Substitutions in a minibinder against a YceI-like protein

A phenylalanine at the very end of the target chain marks one edge of the binding site, a stretch of strands bordered by loops. The target is a lipid/polyisoprenoid-binding YceI-like domain-containing protein from Halomonadaceae.

Target sequence: MKKQGWAALMIAGLLPLSVHASSIEGTLEGETYEWFVLNGGQDSSAAYVETGEQMDITIMGFIDPDSRDAREALSMHLRIEDGELVDAQVIQLISSAATPPFYTSEGGSVDVSISHFEQQGRLLHIAGHIQGSMALQNSMDAVQDPDEEIMINVHFDVEAYRAEF

Starting binder, 73 residues: EKKKKLLRQFRQTLANFKILFQLNKNAEEDEEEFREFVEEMMEFLEEIRELEEEMGVDSEEVENFLRKLEKYR

Structure prediction before any mutation:
């Protein structure tokens, strides 16, 4: 009576509006997923670096926007040279570790298209679509397992910041 | 060719480590967990450096990151 209804009301009525618009959304094996790029001043999970005419973009989306736990995170690694996308790879993390086992497009194939690319100062607004397959890799030096593929079909629309590592 | 592919994959994973490092380096909570994360990243960087040495590739970026991480051990 008192303890159940009161606790539920307090939690629902007092939770802050931590509204995080999803930055990556689509499907893995036909199941709907959303991932969130963390953007809070210095806490950005989307970054790029420039080396000469090359730009390397890393976008890491988190399942839980209120946690820095990388479990099931999706990362994208894009290389731009002279305004053109020349390489793209996707990694789907399984655990909170950044190392294998994970799914990688290195063992499959993905098609990436960029629909928006706008740089203003340190800010890069990039949007696009990724479709294809990823294969399980059990360790860094292991061959990806072609019998353990998953299909990905996602759109992303993110703001990345120039990193100064 | 196999080593070039492996090095590319190591560098993608390093990029993920760098993002996680940036997100967590100023967190006051779980300092021991962060220190363990830094140690894991440093071990990973040593593997990259060994592979770069075998391939005769420049290791300056990796060495610079290792120096930065020493402050957080």

The binder lays its first helix across the site, with smaller contributions from its second and third. All structures are predicted, and each change in binding reflects a model's assessment of the interface, not a measurement. Every variant is made from and compared with the parent sequence, the best design so far.

Variant 1 changes K to R at position 5, R to Q at 8, L to I at 23 and N to L at 24. The modelled interface deteriorates sharply. The salt bridge to target E106 passes from binder position 8 to 5, while I23 trades target D43 for S45 and R68. These exchanges do not obviously explain so large a loss.

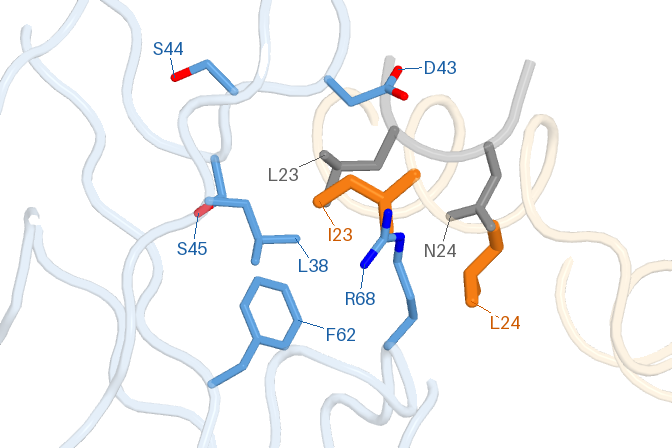
Positions 23 (L to I) and 24 (N to L) near target F62 and R68, with old side chains gray, new ones orange and target residues blue. Throughout, dashed lines are the polar contacts of just the one model drawn; only those that persist from model to model count as bonds in the text.

Variant 2 carries F to L at position 10, N to A at 16, F to Y at 17 and K to Q at 68, and the modelled interface deteriorates severely. Alanine cannot make the hydrogen bonds that N16 forms with S75 and H77 on the target's strands, a plausible cause, though Q68 also loses target F165.

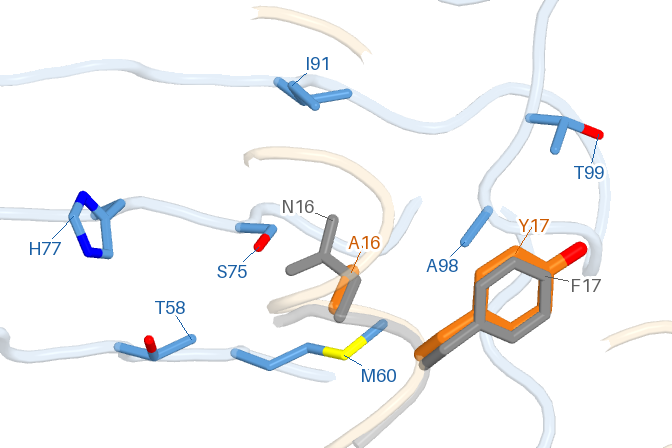
Positions 16 (N to A) and 17 (F to Y) near target S75, H77 and A98.

In variant 3, Q to T at position 12, F to M at 17, I to L at 19 and K to Q at 68 leave the modelled interface essentially unchanged. T12 retains target H77, and L19 retains target S45 and M60. Position 17 loosens against the target's A98 loop and position 68 disengages, both apparently tolerable here.

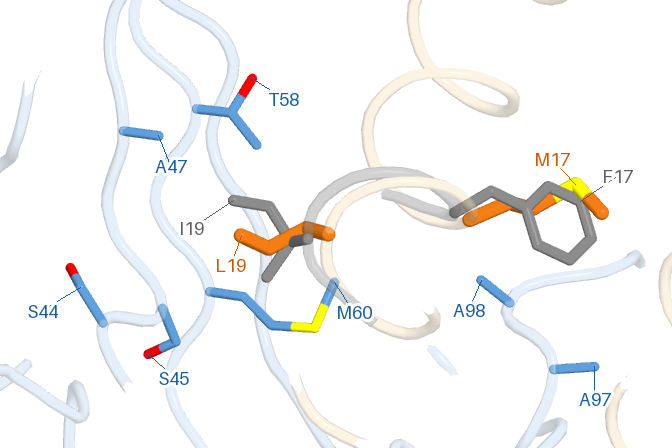
Positions 19 (I to L) and 17 (F to M) near target M60 and A98.

Variant 4 combines N to L at position 16, I to V at 19, L to Y at 23 and F to R at 65. The modelled interface deteriorates greatly. Three successive turns of the binding helix change together, and the binder can no longer be placed reliably, leaving no contacts to interpret.

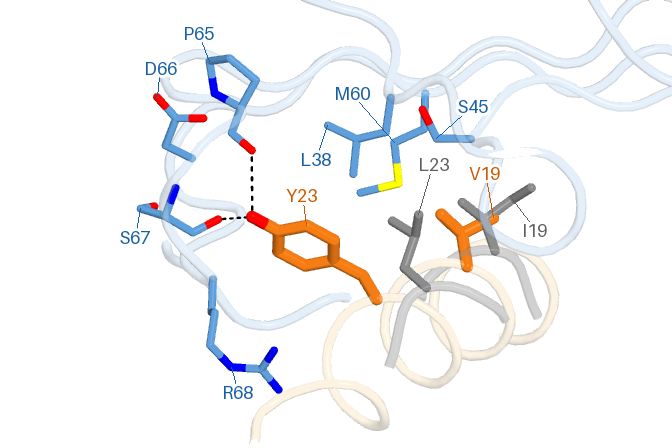
Positions 23 (L to Y) and 19 (I to V) with target L38, S45 and M60.

With I to W at position 19 and L to Y at 23, variant 5 shows a steep deterioration of the modelled interface. The original aliphatic side chains rest on a patch including target L38, M60 and F62. Large rings may not fit there, but the new placement is too uncertain to tell.

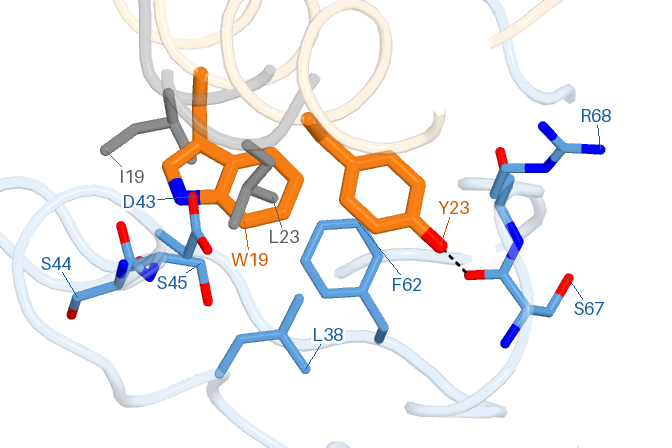
Positions 19 (I to W) and 23 (L to Y) with target L38, S45 and F62.

Variant 6 changes F to S at position 17, K to I at 18, Q to Y at 22 and F to M at 44. The modelled interface deteriorates. The small S17 no longer covers target A98 and T99, and M44, on the second helix, loses target M140. Removing two rings probably thins the packing against these loops.

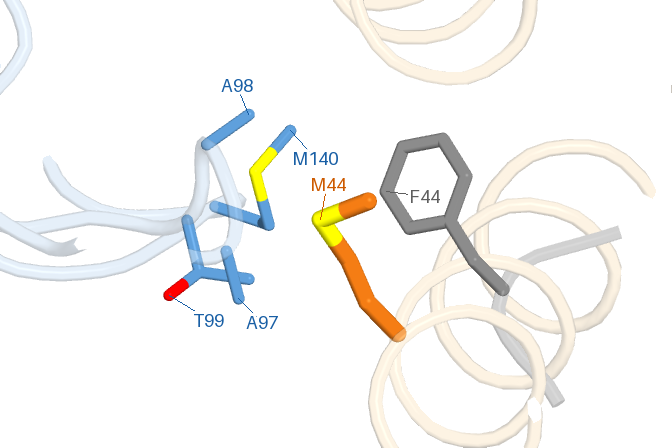
Position 44 (F to M) near target T99 and M140.

Variant 7 pairs N to F at position 16 with F to V at 17, and the modelled interface deteriorates drastically. No dependable arrangement emerges. Phenylalanine may crowd the site where asparagine bonds to target S75 and H77, although the shortened neighbour could contribute.

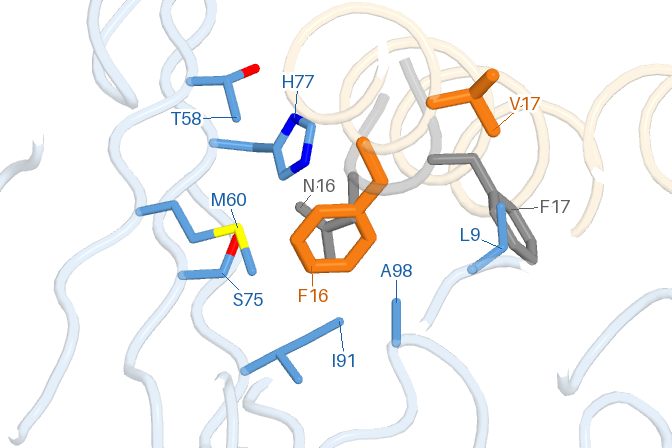
Positions 16 (N to F) and 17 (F to V) with target S75, H77 and A98.

In variant 8, N to M at position 16 and I to Q at 19 make the modelled interface deteriorate sharply. M16 touches target M60, S75 and I91 but forms no hydrogen bonds. Q19 bonds to the target backbone yet leaves target M60. Polar and nonpolar groups seem to suit the site better in their original order.

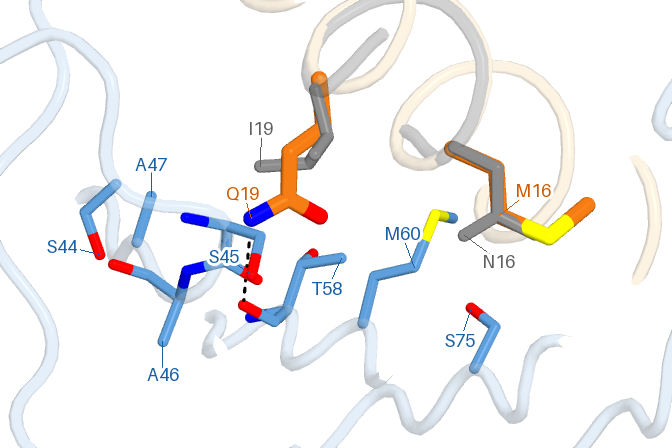
Positions 16 (N to M) and 19 (I to Q) near target S45, M60 and S75.

Variant 9 takes Q to M at position 12 and A to L at 15. The modelled interface deteriorates. M12 spreads further over the strands, L15 shifts from target T58 to H77, and binder N16 loses its bond to that histidine. The added nonpolar bulk may suit this partly polar patch poorly.

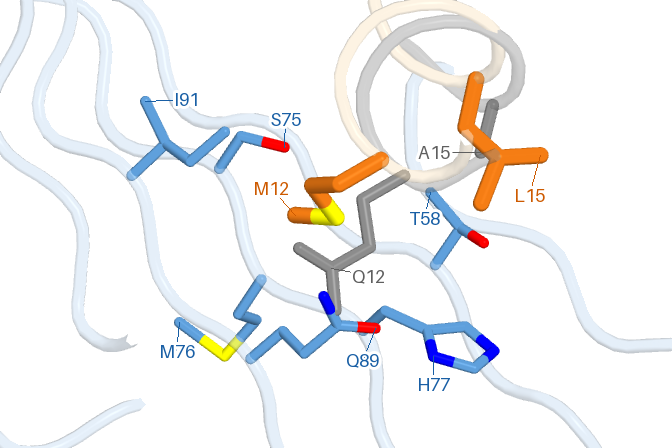
Positions 12 (Q to M) and 15 (A to L) near target T58, H77 and Q89.

Variant 10 introduces F to D at position 10, N to L at 16, Q to Y at 22 and F to N at 44. Deterioration of the modelled interface is severe. Target M140 loses both aromatic partners to short polar residues, and binder position 16 loses its hydrogen bonds. Either could account for the result.

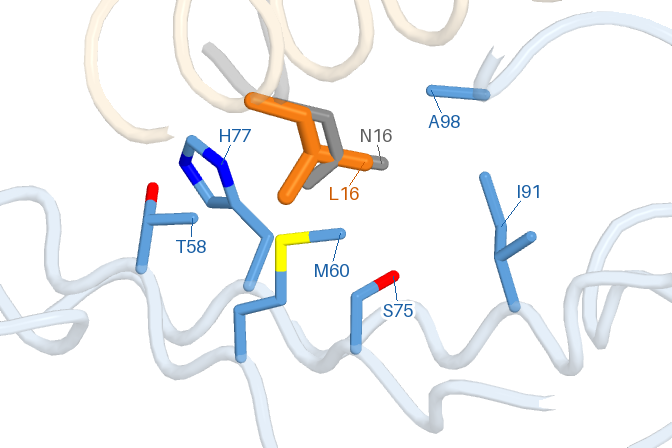
Position 16 (N to L) near target M60, S75 and H77.

Variant 11 changes T to V at position 13 and F to Y at 17. The modelled interface improves. Valine replaces threonine's hydroxyl with a methyl and adds target A98, F102 and M140 to the existing T99 contact. Y17 keeps phenylalanine's partners, so nonpolar packing at 13 is a plausible explanation, though the two are not separated. Both substitutions enter the parent sequence.

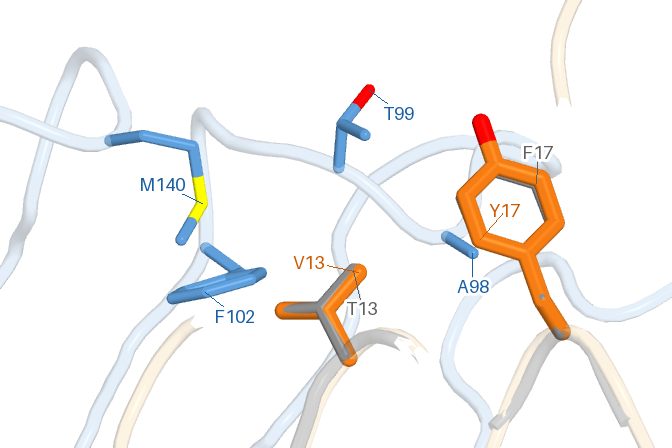
Positions 13 (T to V) and 17 (F to Y) near target T99, F102 and M140.

With N to Q at position 16 and L to Y at 20 in variant 12, the modelled interface deteriorates. Q16 still bonds to target S75, and both new side chains find backbone hydrogen bonds. However, Y20 leaves target F62 and binder Q12 leaves target H77, suggesting that the larger residues disturb the fit.

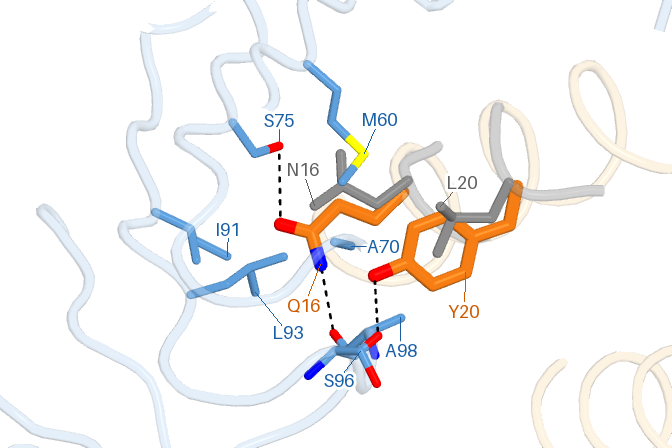
Positions 20 (L to Y) and 16 (N to Q) near target M60, S75 and S96.

Variant 13 combines K to R at position 2, Q to L at 9, Q to R at 22 and K to E at 68, and the modelled interface improves. L9 gives up a hydrogen bond to target Q137 and settles among target F102, T104, Q137 and M140, a partly nonpolar patch. R2 and R22 hydrogen-bond to the backbone of target D141 and F165 respectively, while E68 keeps contact with the latter. Packing and bonding may both help, and all four substitutions join the parent sequence.

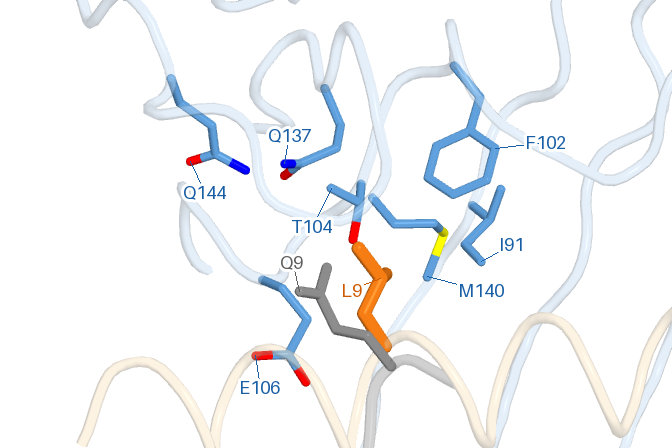
Position 9 (Q to L) near target F102, T104, Q137 and M140.

Variant 14 has K to R at position 5 and N to E at 64. The modelled interface holds about steady. R5 stays against target E106 but drops lysine's bond to target Q144, and E64 only grazes the end of the target chain.

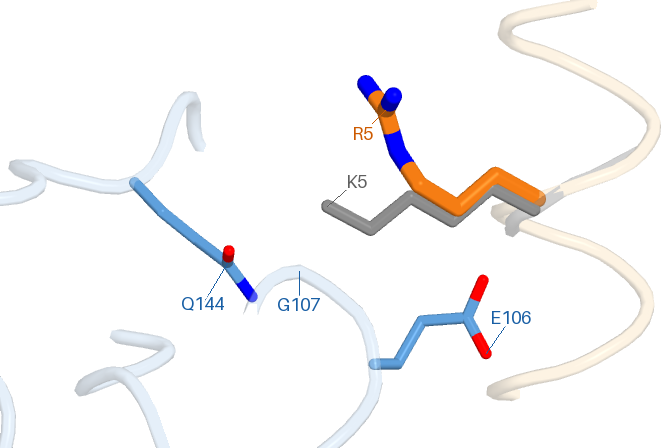
Position 5 (K to R) near target E106 and Q144.

In variant 15, A to Q at position 15 and Y to W at 17 make the modelled interface deteriorate greatly. Q15 loses alanine's close contact with target T58, while W17 exchanges packing on target A98 for a backbone bond to A97. Either side chain may be too large.

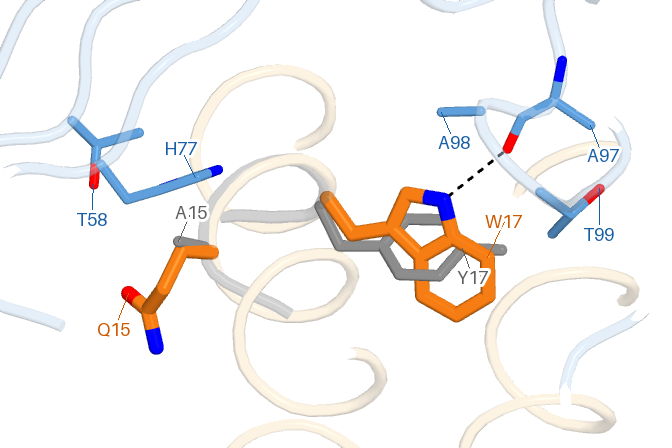
Positions 17 (Y to W) and 15 (A to Q) near target T58, A97 and T99.

Variant 16 changes R to E at position 2 and R to K at 22. The modelled interface deteriorates. The E2 side chain cannot donate a hydrogen bond to target D141. K22 turns toward target Q42 and S44, and target F165 also loses binder F21, F65 and E68. At least one arginine therefore appears useful.

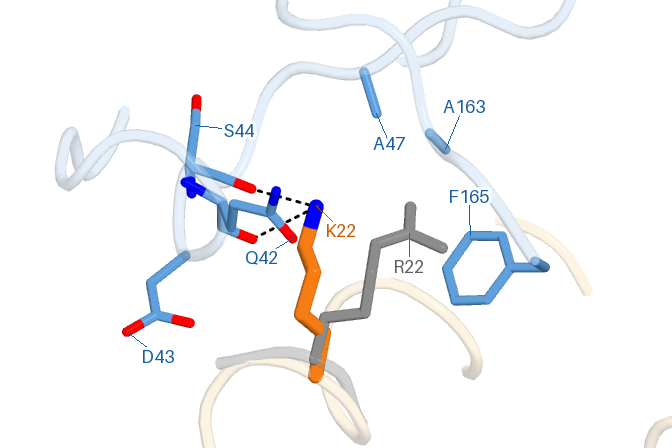
Position 22 (R to K) near target Q42, S44 and F165.

Variant 17 carries L to I at position 6, R to Y at 22, L to Y at 23 and N to W at 24. The modelled interface deteriorates steeply. I6 withdraws from target M140 and D141, Y22 lacks the bond to target F165, and Y23 loses target F62 and R68. Both ends of the helix probably suffer.

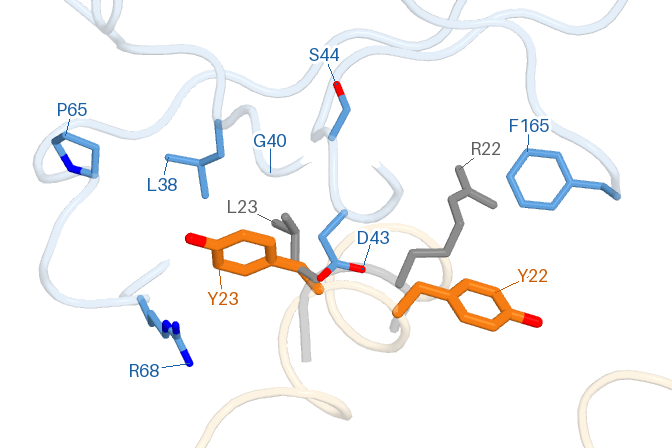
Positions 23 (L to Y) and 22 (R to Y) near target L38, D43 and F165.

The best design is variant 13, which includes both substitutions from variant 11. Its interface is predicted with confidence and is greatly improved over the starting model.

Final sequence: ERKKKLLRLFRQVLANYKILFRLNKNAEEDEEEFREFVEEMMEFLEEIRELEEEMGVDSEEVENFLRELEKYR

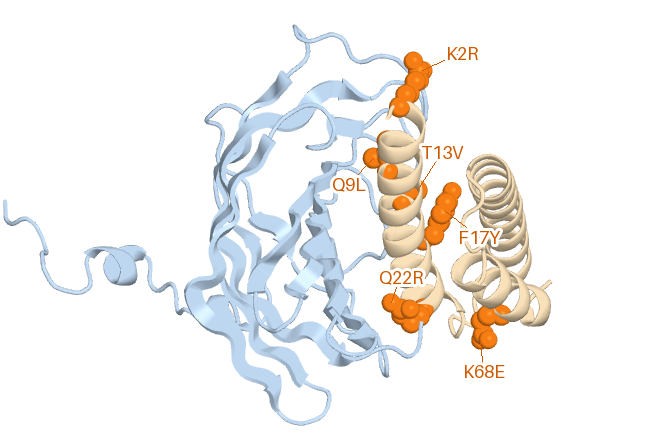
The final complex, with the target pale blue, the binder pale orange and side chains that differ from the start as orange spheres.

The predictions favor a first helix with compact nonpolar side chains over two patches: L9 and V13 against target F102 and M140, and I19, L20 and L23 across target M60 and F62. Binder L6, F10 and F44 complete the first patch. Between the patches, they favor a small A15 and a polar N16 bonded to target S75. Every variant replacing that asparagine fares worse, though always with other substitutions present.

Around the edges, the predictions favor arginines at binder positions 2 and 22 to reach the target backbone, R8 paired with target E106, and tyrosine or phenylalanine at 17 over target A98 and T99, with methionine tolerated in one combination. They disfavor variants with aromatic rings at 19, 20 or 23, extra bulk at 15, or short polar residues at 10 and 44. These preferences are inferred from grouped substitutions, and several variants gain hydrogen bonds while their modelled interface deteriorates, so new bonds appear most useful when the existing packing is preserved.